Shaping a minibinder for a stationary phase growth adaptation protein

The target, a stationary phase growth adaptation protein from Gammaproteobacteria: MTKFHVDSIKEWEPFEHDGVIYDLGHLTCHEVEFKGDRYEYKFVVTYGLHCFTKDDSGTNIPYRYEDGRHGQLVCLERYEASKQLKGIIEKLDAATIYHTEGERFFTMSVLNSATGLLEPYKVCLAFYREHRLLRIHVTSAYFARTGEGSPDTPINKKGSSVFKVAMETQQKPKGQCPKEVRNRPKPKK

The starting binder, a minibinder of 64 residues: MSKKELKKIVKKKAEELIKNGTIILFVIYDAKPDIAYIFLPDNDYIEFKKDGNGYKEEYKKKKR

Here is the predicted structure of the unmutated complex.
């Protein structure tokens, strides 16, 4: 039995650009556990396409992922920063989790290798349960420019601990695994 | 001490550490209302906690 026997979680395949192989092994699914004074919660963590791509704005590797709509481009800034995501998620119990319009997120300051500066790094999350397991899907992660939330959606609500979010998630109806977890988009070129 | 003032203190400390060659993994300015963290390699971290009119800075190792 594999560690994900009840799940058909697919792994990201590496891609090549200008003779360089870009590995995505750091976005392999994993478990994380948060232990508090009275309770503990374990999550299965998966990472989505927008952890290392963005909409086609024409500034990065001209290699496309197709997700059934428009092209998505690998963003080297997001790709490089995503190497820290596992460590960041493992410290989620030290973060405040906010939400707007049904999406959850948190922000940490992370060294941006392109600028050499500590910059706010926003991580967007979906919490759900499936097959009697709590799950976190990291839908996107990128350096935010302003505010505590998305540049386009300012925060105006009180945040929650991961323990509160976990408790609420356990009480919700079964969610569904995001499509990209079971059917990974692949680079076209 | 305000949240803005604590953030400035923590940011200054993080920048000093980087200047001095210390590897910093990431910084959380708003972990809880009065707590911030600088996370370091090997599960070490620095905790900043408001304490009266100032703050308390403590180097910690993750043990439990």
């Amino acid at each position: 039995m594999t560690k994900f026997h009840v799940d058909s979680i697919k792994e990201w395949e590496p891609f090549e650009h200008d003779g360089v192989i870009y590995d995505l092994g750091h976005l392999t699914c994993h478990e994380v556990e948060f232990k508090g004074d009275r309770y503990e919660y374990k999550f299965v963590v998966t990472y989505g396409l927008h952890c290392f791509t963005k909409d086609d704005s024409g500034t990065n590797i001209p290699y496309r992922y197709e997700d059934g709509r428009h092209g998505q481009l690998v963003c080297l800034e997001r790709y490089e920063a995503s190497k820290q995501l596992k460590g960041i998620i493992e410290k989620l119990d030290a973060a405040t989790i906010y939400h707007t319009e049904g999406e959850r997120f948190f922000t940490m300051s992370v060294l941006n290798s392109a600028t050499g500066l500590l910059e706010p790094y926003k991580v967007c999350l979906a919490f759900y349960r499936e097959h009697r397991l709590l799950r976190i899907h990291v839908t996107s992660a990128y350096f935010a420019r302003t505010g505590e939330g998305s540049p386009d959606t300012p925060i105006n609500k009180k945040g929650s601990s991961v323990f509160k979010v976990a408790m609420e998630t356990q009480q919700k109806p079964k969610g569904q695994c995001p499509k990209e977890v079971r059917n990974r988009p692949k680079p076209k070129k | 001490m305000s949240k803005k003032e604590l953030k400035k203190i923590v940011k200054k400390k993080a920048e000093e550490l980087i200047k001095n060659g210390t590897i910093i993994l990431f910084v959380i300015y708003d972990a809880k209302p009065d707590i911030a963290y600088i996370f370091l390699p090997d599960n070490d971290y620095i905790e900043f906690k408001k304490d009266g009119n100032g703050y308390k800075e403590e180097y910690k190792k993750k043990k439990r």

At the start, the binder's first strand pairs with the target backbone at S109 and reaches the target's T96 and Y98. Binder side chains rest against the target's helical residues G87, I88, K91 and A94, as well as its M108 and L118. Every structure and binding outcome here is predicted, and none is measured. Each step makes several swaps in the current lead, the best design so far, and is compared with it.

1. Do V27->T and K62->R improve the fit to the target? No, predicted binding worsens. V27 bonds backbone to backbone with target S109 and leans on target L118, a greasy neighbour that may suit threonine's hydroxyl poorly. Arginine keeps the positive charge that K62 holds near target K91. The variant has no reliable placement on the target, so its contacts are unknown, and the starting design remains the current lead.

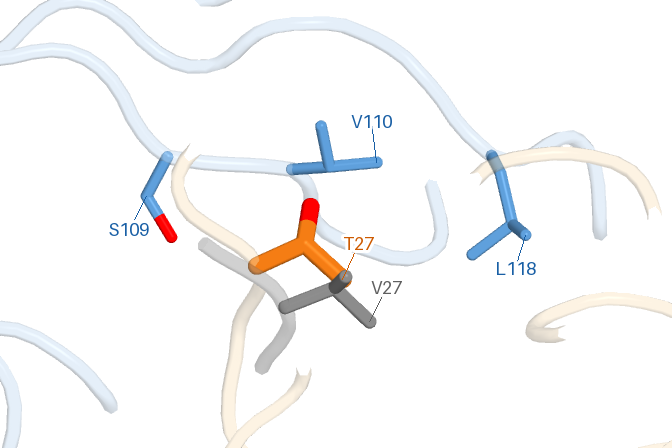
V27->T beside target S109, V110 and L118, with the old side chain gray, the new one orange and target residues blue. In every panel, a dashed line is a polar contact in that particular model; a bond that most other predictions lack is treated as absent in the text.

2. How do F26->R and I28->M rate as changes to binding? Harmful, the prediction suggests. F26 nestles among target G87, I88, K91 and M108, while I28 meets target A94 and M108. Arginine would bring charge into this largely nonpolar patch, next to a lysine, and methionine is floppier than isoleucine. Either could explain why no clear complex emerges.

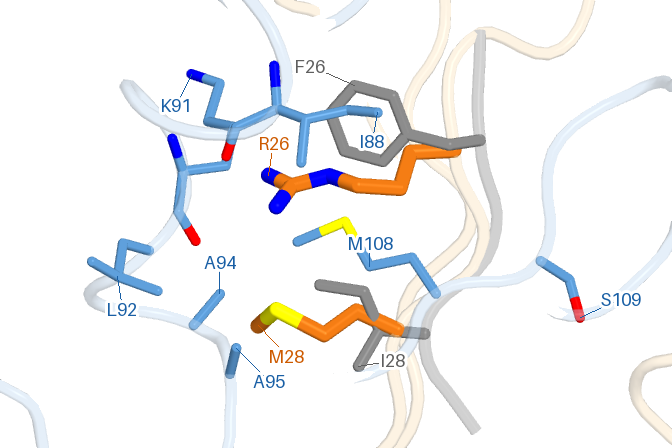
F26->R and I28->M, overlaid on the earlier pose, near target I88, K91, A94 and M108.

3. Do I18->P, D30->N and A31->G raise, lower or preserve binding? They are predicted to lower it, leaving the binder's position uncertain. I18 reaches target L118 from the first helix, which proline could disrupt. D30 hydrogen-bonds to target T96 and Y98, and asparagine removes its charge. Glycine may loosen the loop where A31 grazes target A94 and T96.

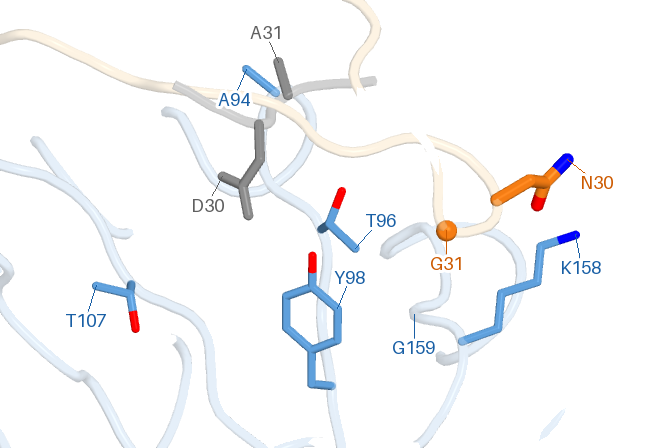
D30->N and A31->G, overlaid on the earlier pose, near target A94, T96 and Y98.

4. Does the variant with F26->L and Y29->S bind more tightly than the current lead? No, it is expected to bind less tightly. Both swaps remove aromatic rings, one from the patch around target I88 and one from against target S109. Smaller side chains probably cover less surface, though no trustworthy bound structure is available to show it.

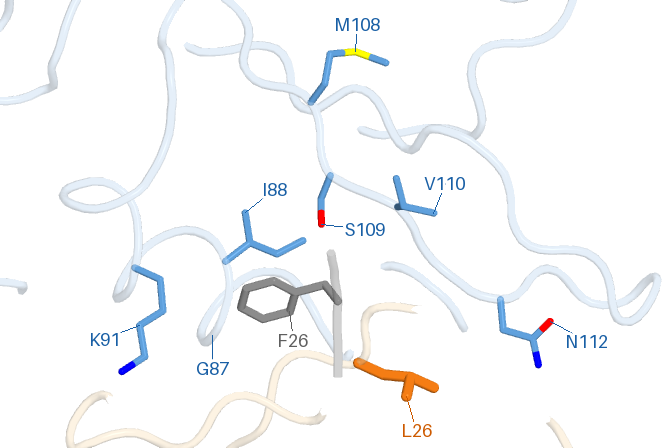
F26->L among target G87, I88, K91 and M108.

5. Do F26->N, V27->N and F39->D make the surfaces more complementary? No, modelled binding worsens, with no settled arrangement. All three turn nonpolar contacts polar, including that of F39 with target K91 and A94. Aspartate could in principle pair with the lysine, but the lost packing plausibly matters more.

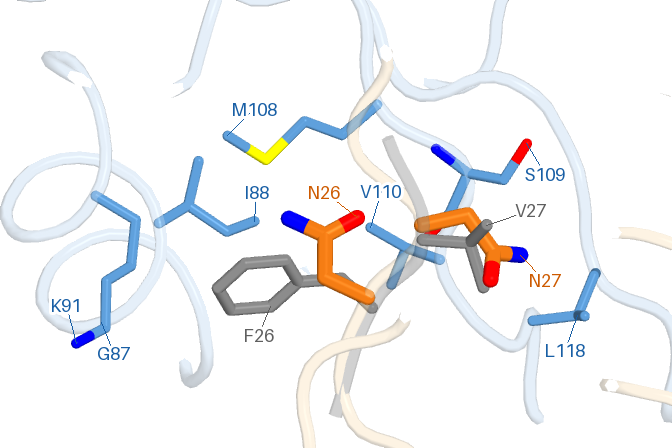
F26->N and V27->N, overlaid on the earlier pose, near target I88, M108, S109 and L118.

6. What is the verdict on I18->M, L25->P and D30->N? Most likely harmful to predicted binding. L25 only brushes target Q84, but proline lacks a backbone NH and could distort the pairing strand. The other swaps alter contacts with target L118 and Y98. With no dependable docking, the blame cannot be divided.

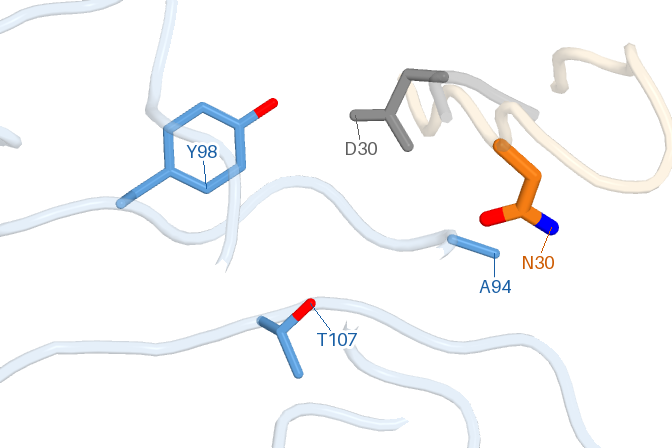
D30->N near target A94, Y98 and T107.

7. Which way do F26->M and F39->Y move binding? Down, by prediction. Methionine stays hydrophobic but gives up the flat ring of F26, and tyrosine adds a hydroxyl to the ring lying on target K91 and A94. Even these mild swaps leave the complex ill defined, which may mean the starting fit tolerates little change.

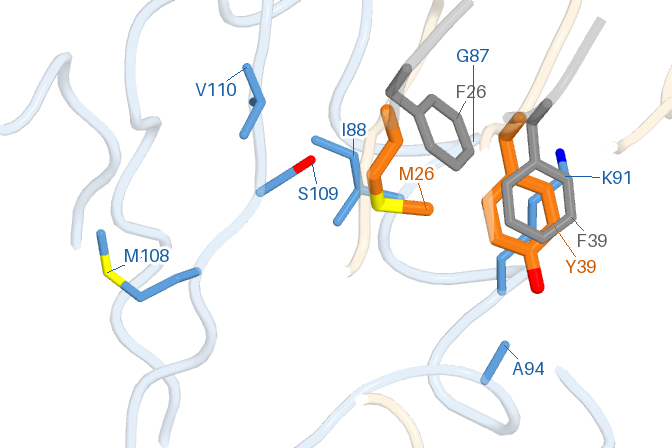
F26->M and F39->Y near target I88, K91, A94 and M108.

8. Is the hold on the target tighter with A14->V, L25->V and F26->Y? No, it is computed to be looser, and the placement is doubtful. A14 and L25 only skim target L118 and Q84, respectively. Valine is less comfortable than alanine in a helix, and tyrosine's hydroxyl may lack a partner near target I88.

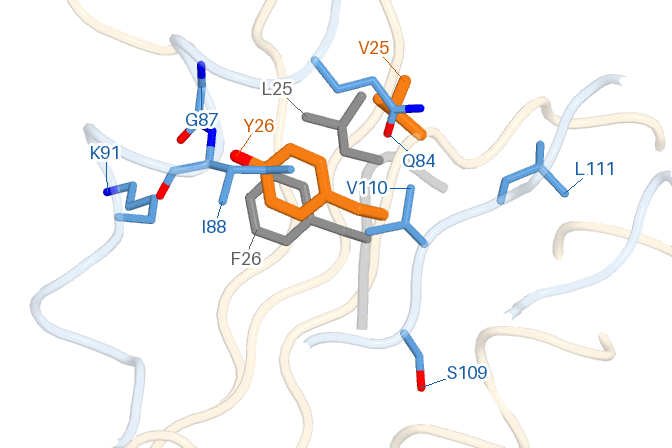
F26->Y and L25->V near target Q84, G87, I88 and K91.

9. Do A31->D, P41->E and Y55->F give a better match to the target? No, predicted binding worsens. Binder P41 and Y55 have no lasting target contact, and A31 only a faint one. Two acidic side chains arrive, but no credible complex forms, and the old contacts do not explain why.

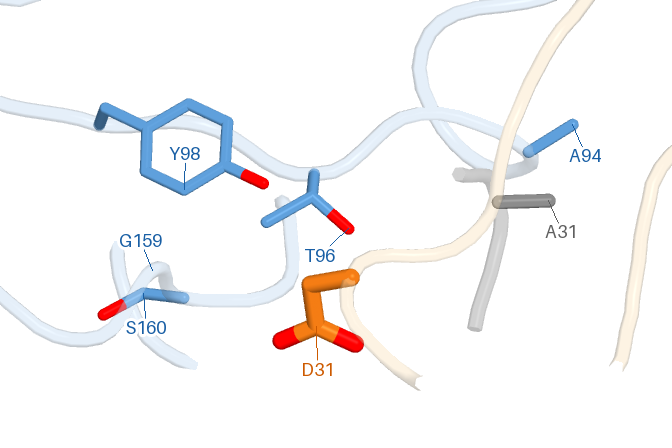
A31->D, overlaid on the earlier pose, near target A94, T96 and Y98.

10. How should F26->M, I28->Y and Y29->F be rated? As probably harmful to modelled binding. Three consecutive residues of the contact strand change together, and the binder finds no definite position. Tyrosine may be too bulky where I28 meets target A94 and M108, while phenylalanine keeps the ring that faces target S109.

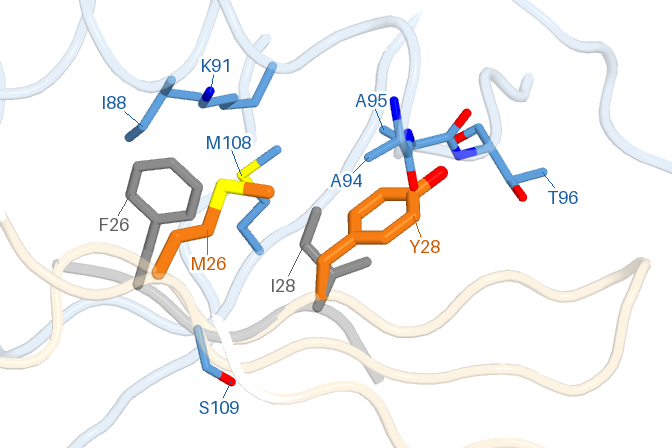
F26->M and I28->Y, overlaid on the earlier pose, near target K91, A94 and M108.

11. Do L25->N, F26->Y and Y29->T strengthen, weaken or preserve binding? They weaken it in the prediction. Positions 25 and 26 become more polar, and the ring against target S109 disappears. A less hydrophobic strand may grip the target poorly, but the bound geometry is too uncertain to tell.

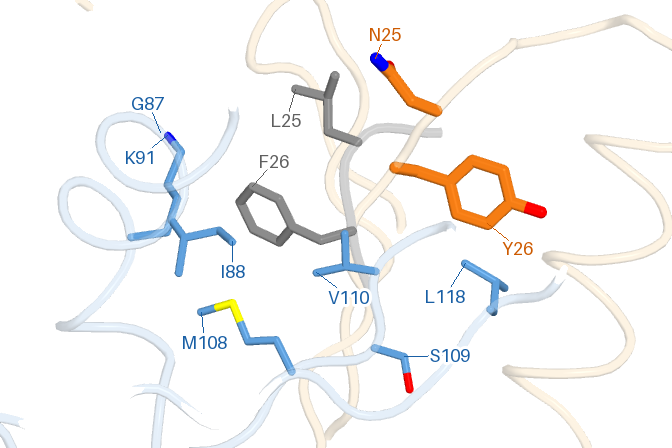
F26->Y and L25->N, overlaid on the earlier pose, near target G87, I88 and K91.

12. Does the variant with Y29->H, A31->V and F39->Y bind more tightly? No, the expectation is weaker binding, without a convincing structure. Histidine offers target S109 a smaller, more polar ring, and valine adds bulk beside target T96. Tyrosine at 39 appears in another unfavourable combination, though never alone.

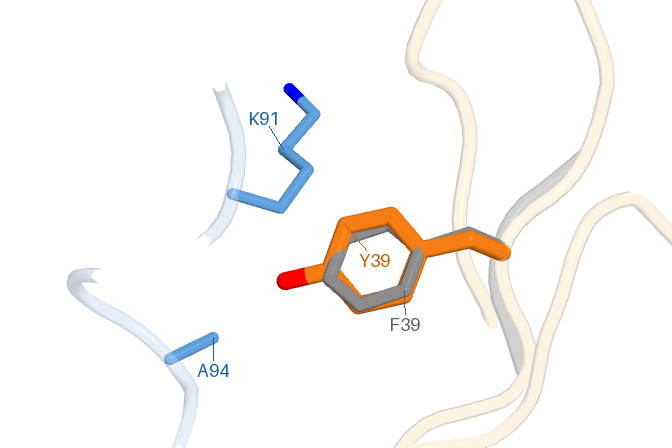
F39->Y, overlaid on the earlier pose, beside target K91 and A94.

13. Do F26->Y, A31->T and K62->E improve complementarity? No, computed binding worsens. Glutamate should replace the repulsion between binder K62 and target K91 with attraction, yet no stable placement results. Any benefit may be outweighed by the hydroxyls added near target I88 and A94.

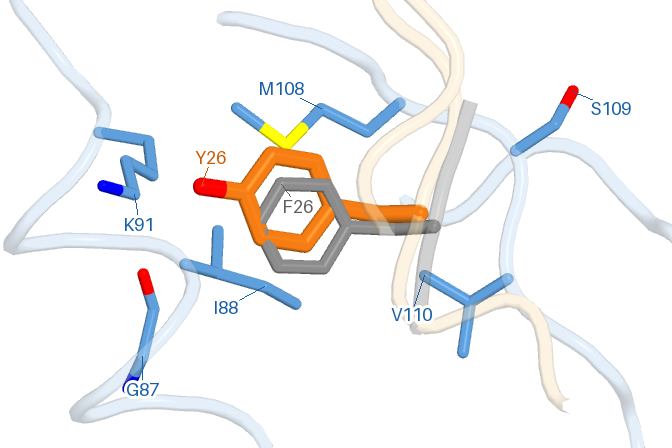
F26->Y, overlaid on the earlier pose, among target G87, I88, K91 and M108.

14. How do Y29->E, A31->S and Y37->R rate? Harmful to predicted binding, most likely. Charged, flexible side chains replace the rings on target S109 and A94, and serine makes the light contact at 31 polar. Lost packing is a plausible cause, though the new contacts cannot be read reliably. The starting design is still the current lead.

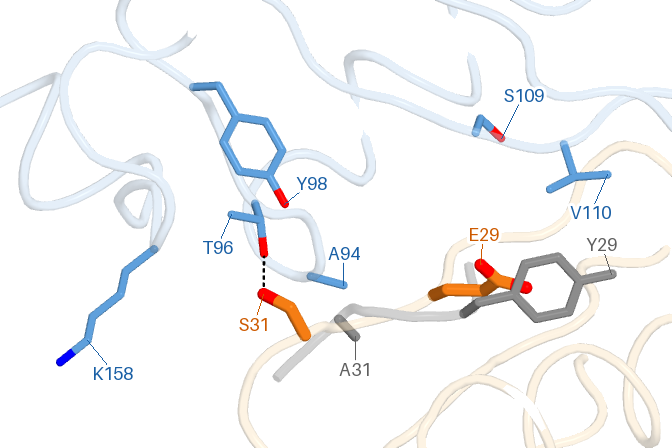
A31->S and Y29->E near target A94, T96, S109 and V110.

15. Do I24->V, D30->N and K32->L raise, lower or preserve binding? They raise predicted binding greatly, and all three are carried forward. The binder shifts, and V27 now pairs with target L111 instead of S109. V24, at a position that had no steady contact, forms a hydrogen bond involving backbone with target S113, and binder L25 pairs with S113 too. N30 gives up the bond D30 made to target Y98 but gains backbone pairing with target T96. Binder K11 comes to rest on target L111, while F26 leaves target K91 and M108. L32, like the lysine before it, has no lasting contact. The new strand alignment probably underlies the gain, but no single swap can be credited, and D30->N also appears in steps 3 and 6.

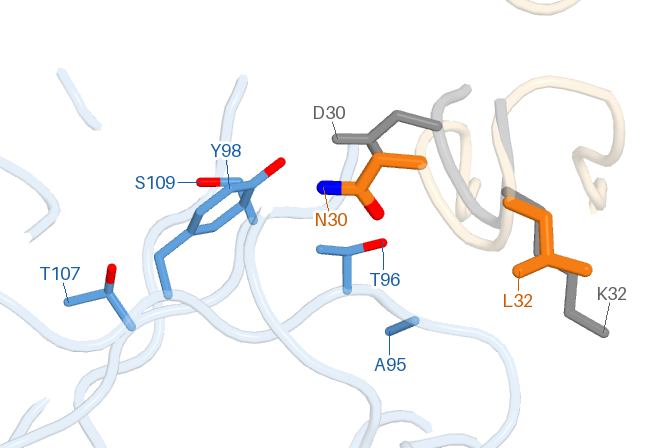
D30->N and K32->L near target A95, T96 and Y98.

16. Does the variant with K4->E and V27->I bind more tightly than the current lead? Yes, it is predicted to, and both swaps stay. Position 4 makes no steady target contact before or after. I27 keeps the backbone bond to target L111 and the packing on target L111 and L118, where its extra carbon may fill the space better. Binder F26 gains target K91 and V110, and binder K11 gains target L118. In exchange, I28 leaves target A94, Y29 leaves target V110, and N30 loses its backbone pairing with target T96. The two swaps' effects cannot be separated.

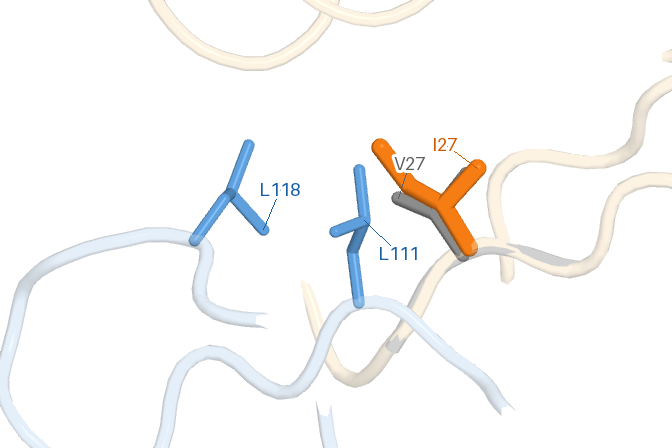
V27->I beside target L111 and L118.

The best design overall comes from step 16. It carries K4->E, I24->V, V27->I, D30->N and K32->L, and is predicted to bind far better than the start, with a confidently modelled interface.

Its sequence: MSKEELKKIVKKKAEELIKNGTIVLFIIYNALPDIAYIFLPDNDYIEFKKDGNGYKEEYKKKKR

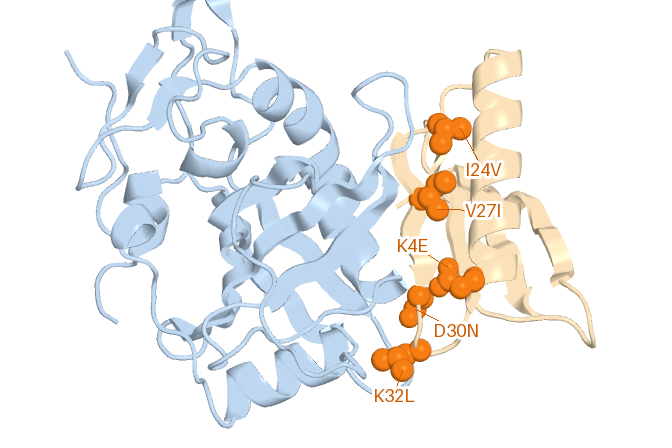
The final complex, with the target pale blue, the binder pale orange and the changed side chains as orange spheres.

What does this target want from a binder? The predictions favor a strand whose backbone pairs with target S113 and L111 through binder positions 25 and 27, with nonpolar packing on both faces. On one face, the aromatic F26 covers target G87, I88, K91 and V110, and the branched I28 meets target A95 and V110. On the other, I27 and Y29, helped by K11 and I18 from the helix, cover the target's L111 and L118 patch. At the strand's end, a neutral, polar N30 bonds to target A94 and T96, and L32 rests on target T96 and S160. The binder's Y37 and F39 rings lie on target A94 and K91.

The predictions argue against proline in the contact helix or strand, against charged or small polar replacements for these rings, and against disturbing F26, since every variant that changes it fares worse. Because the swaps always come in groups, these are trends across combinations and do not establish the effect of any one residue.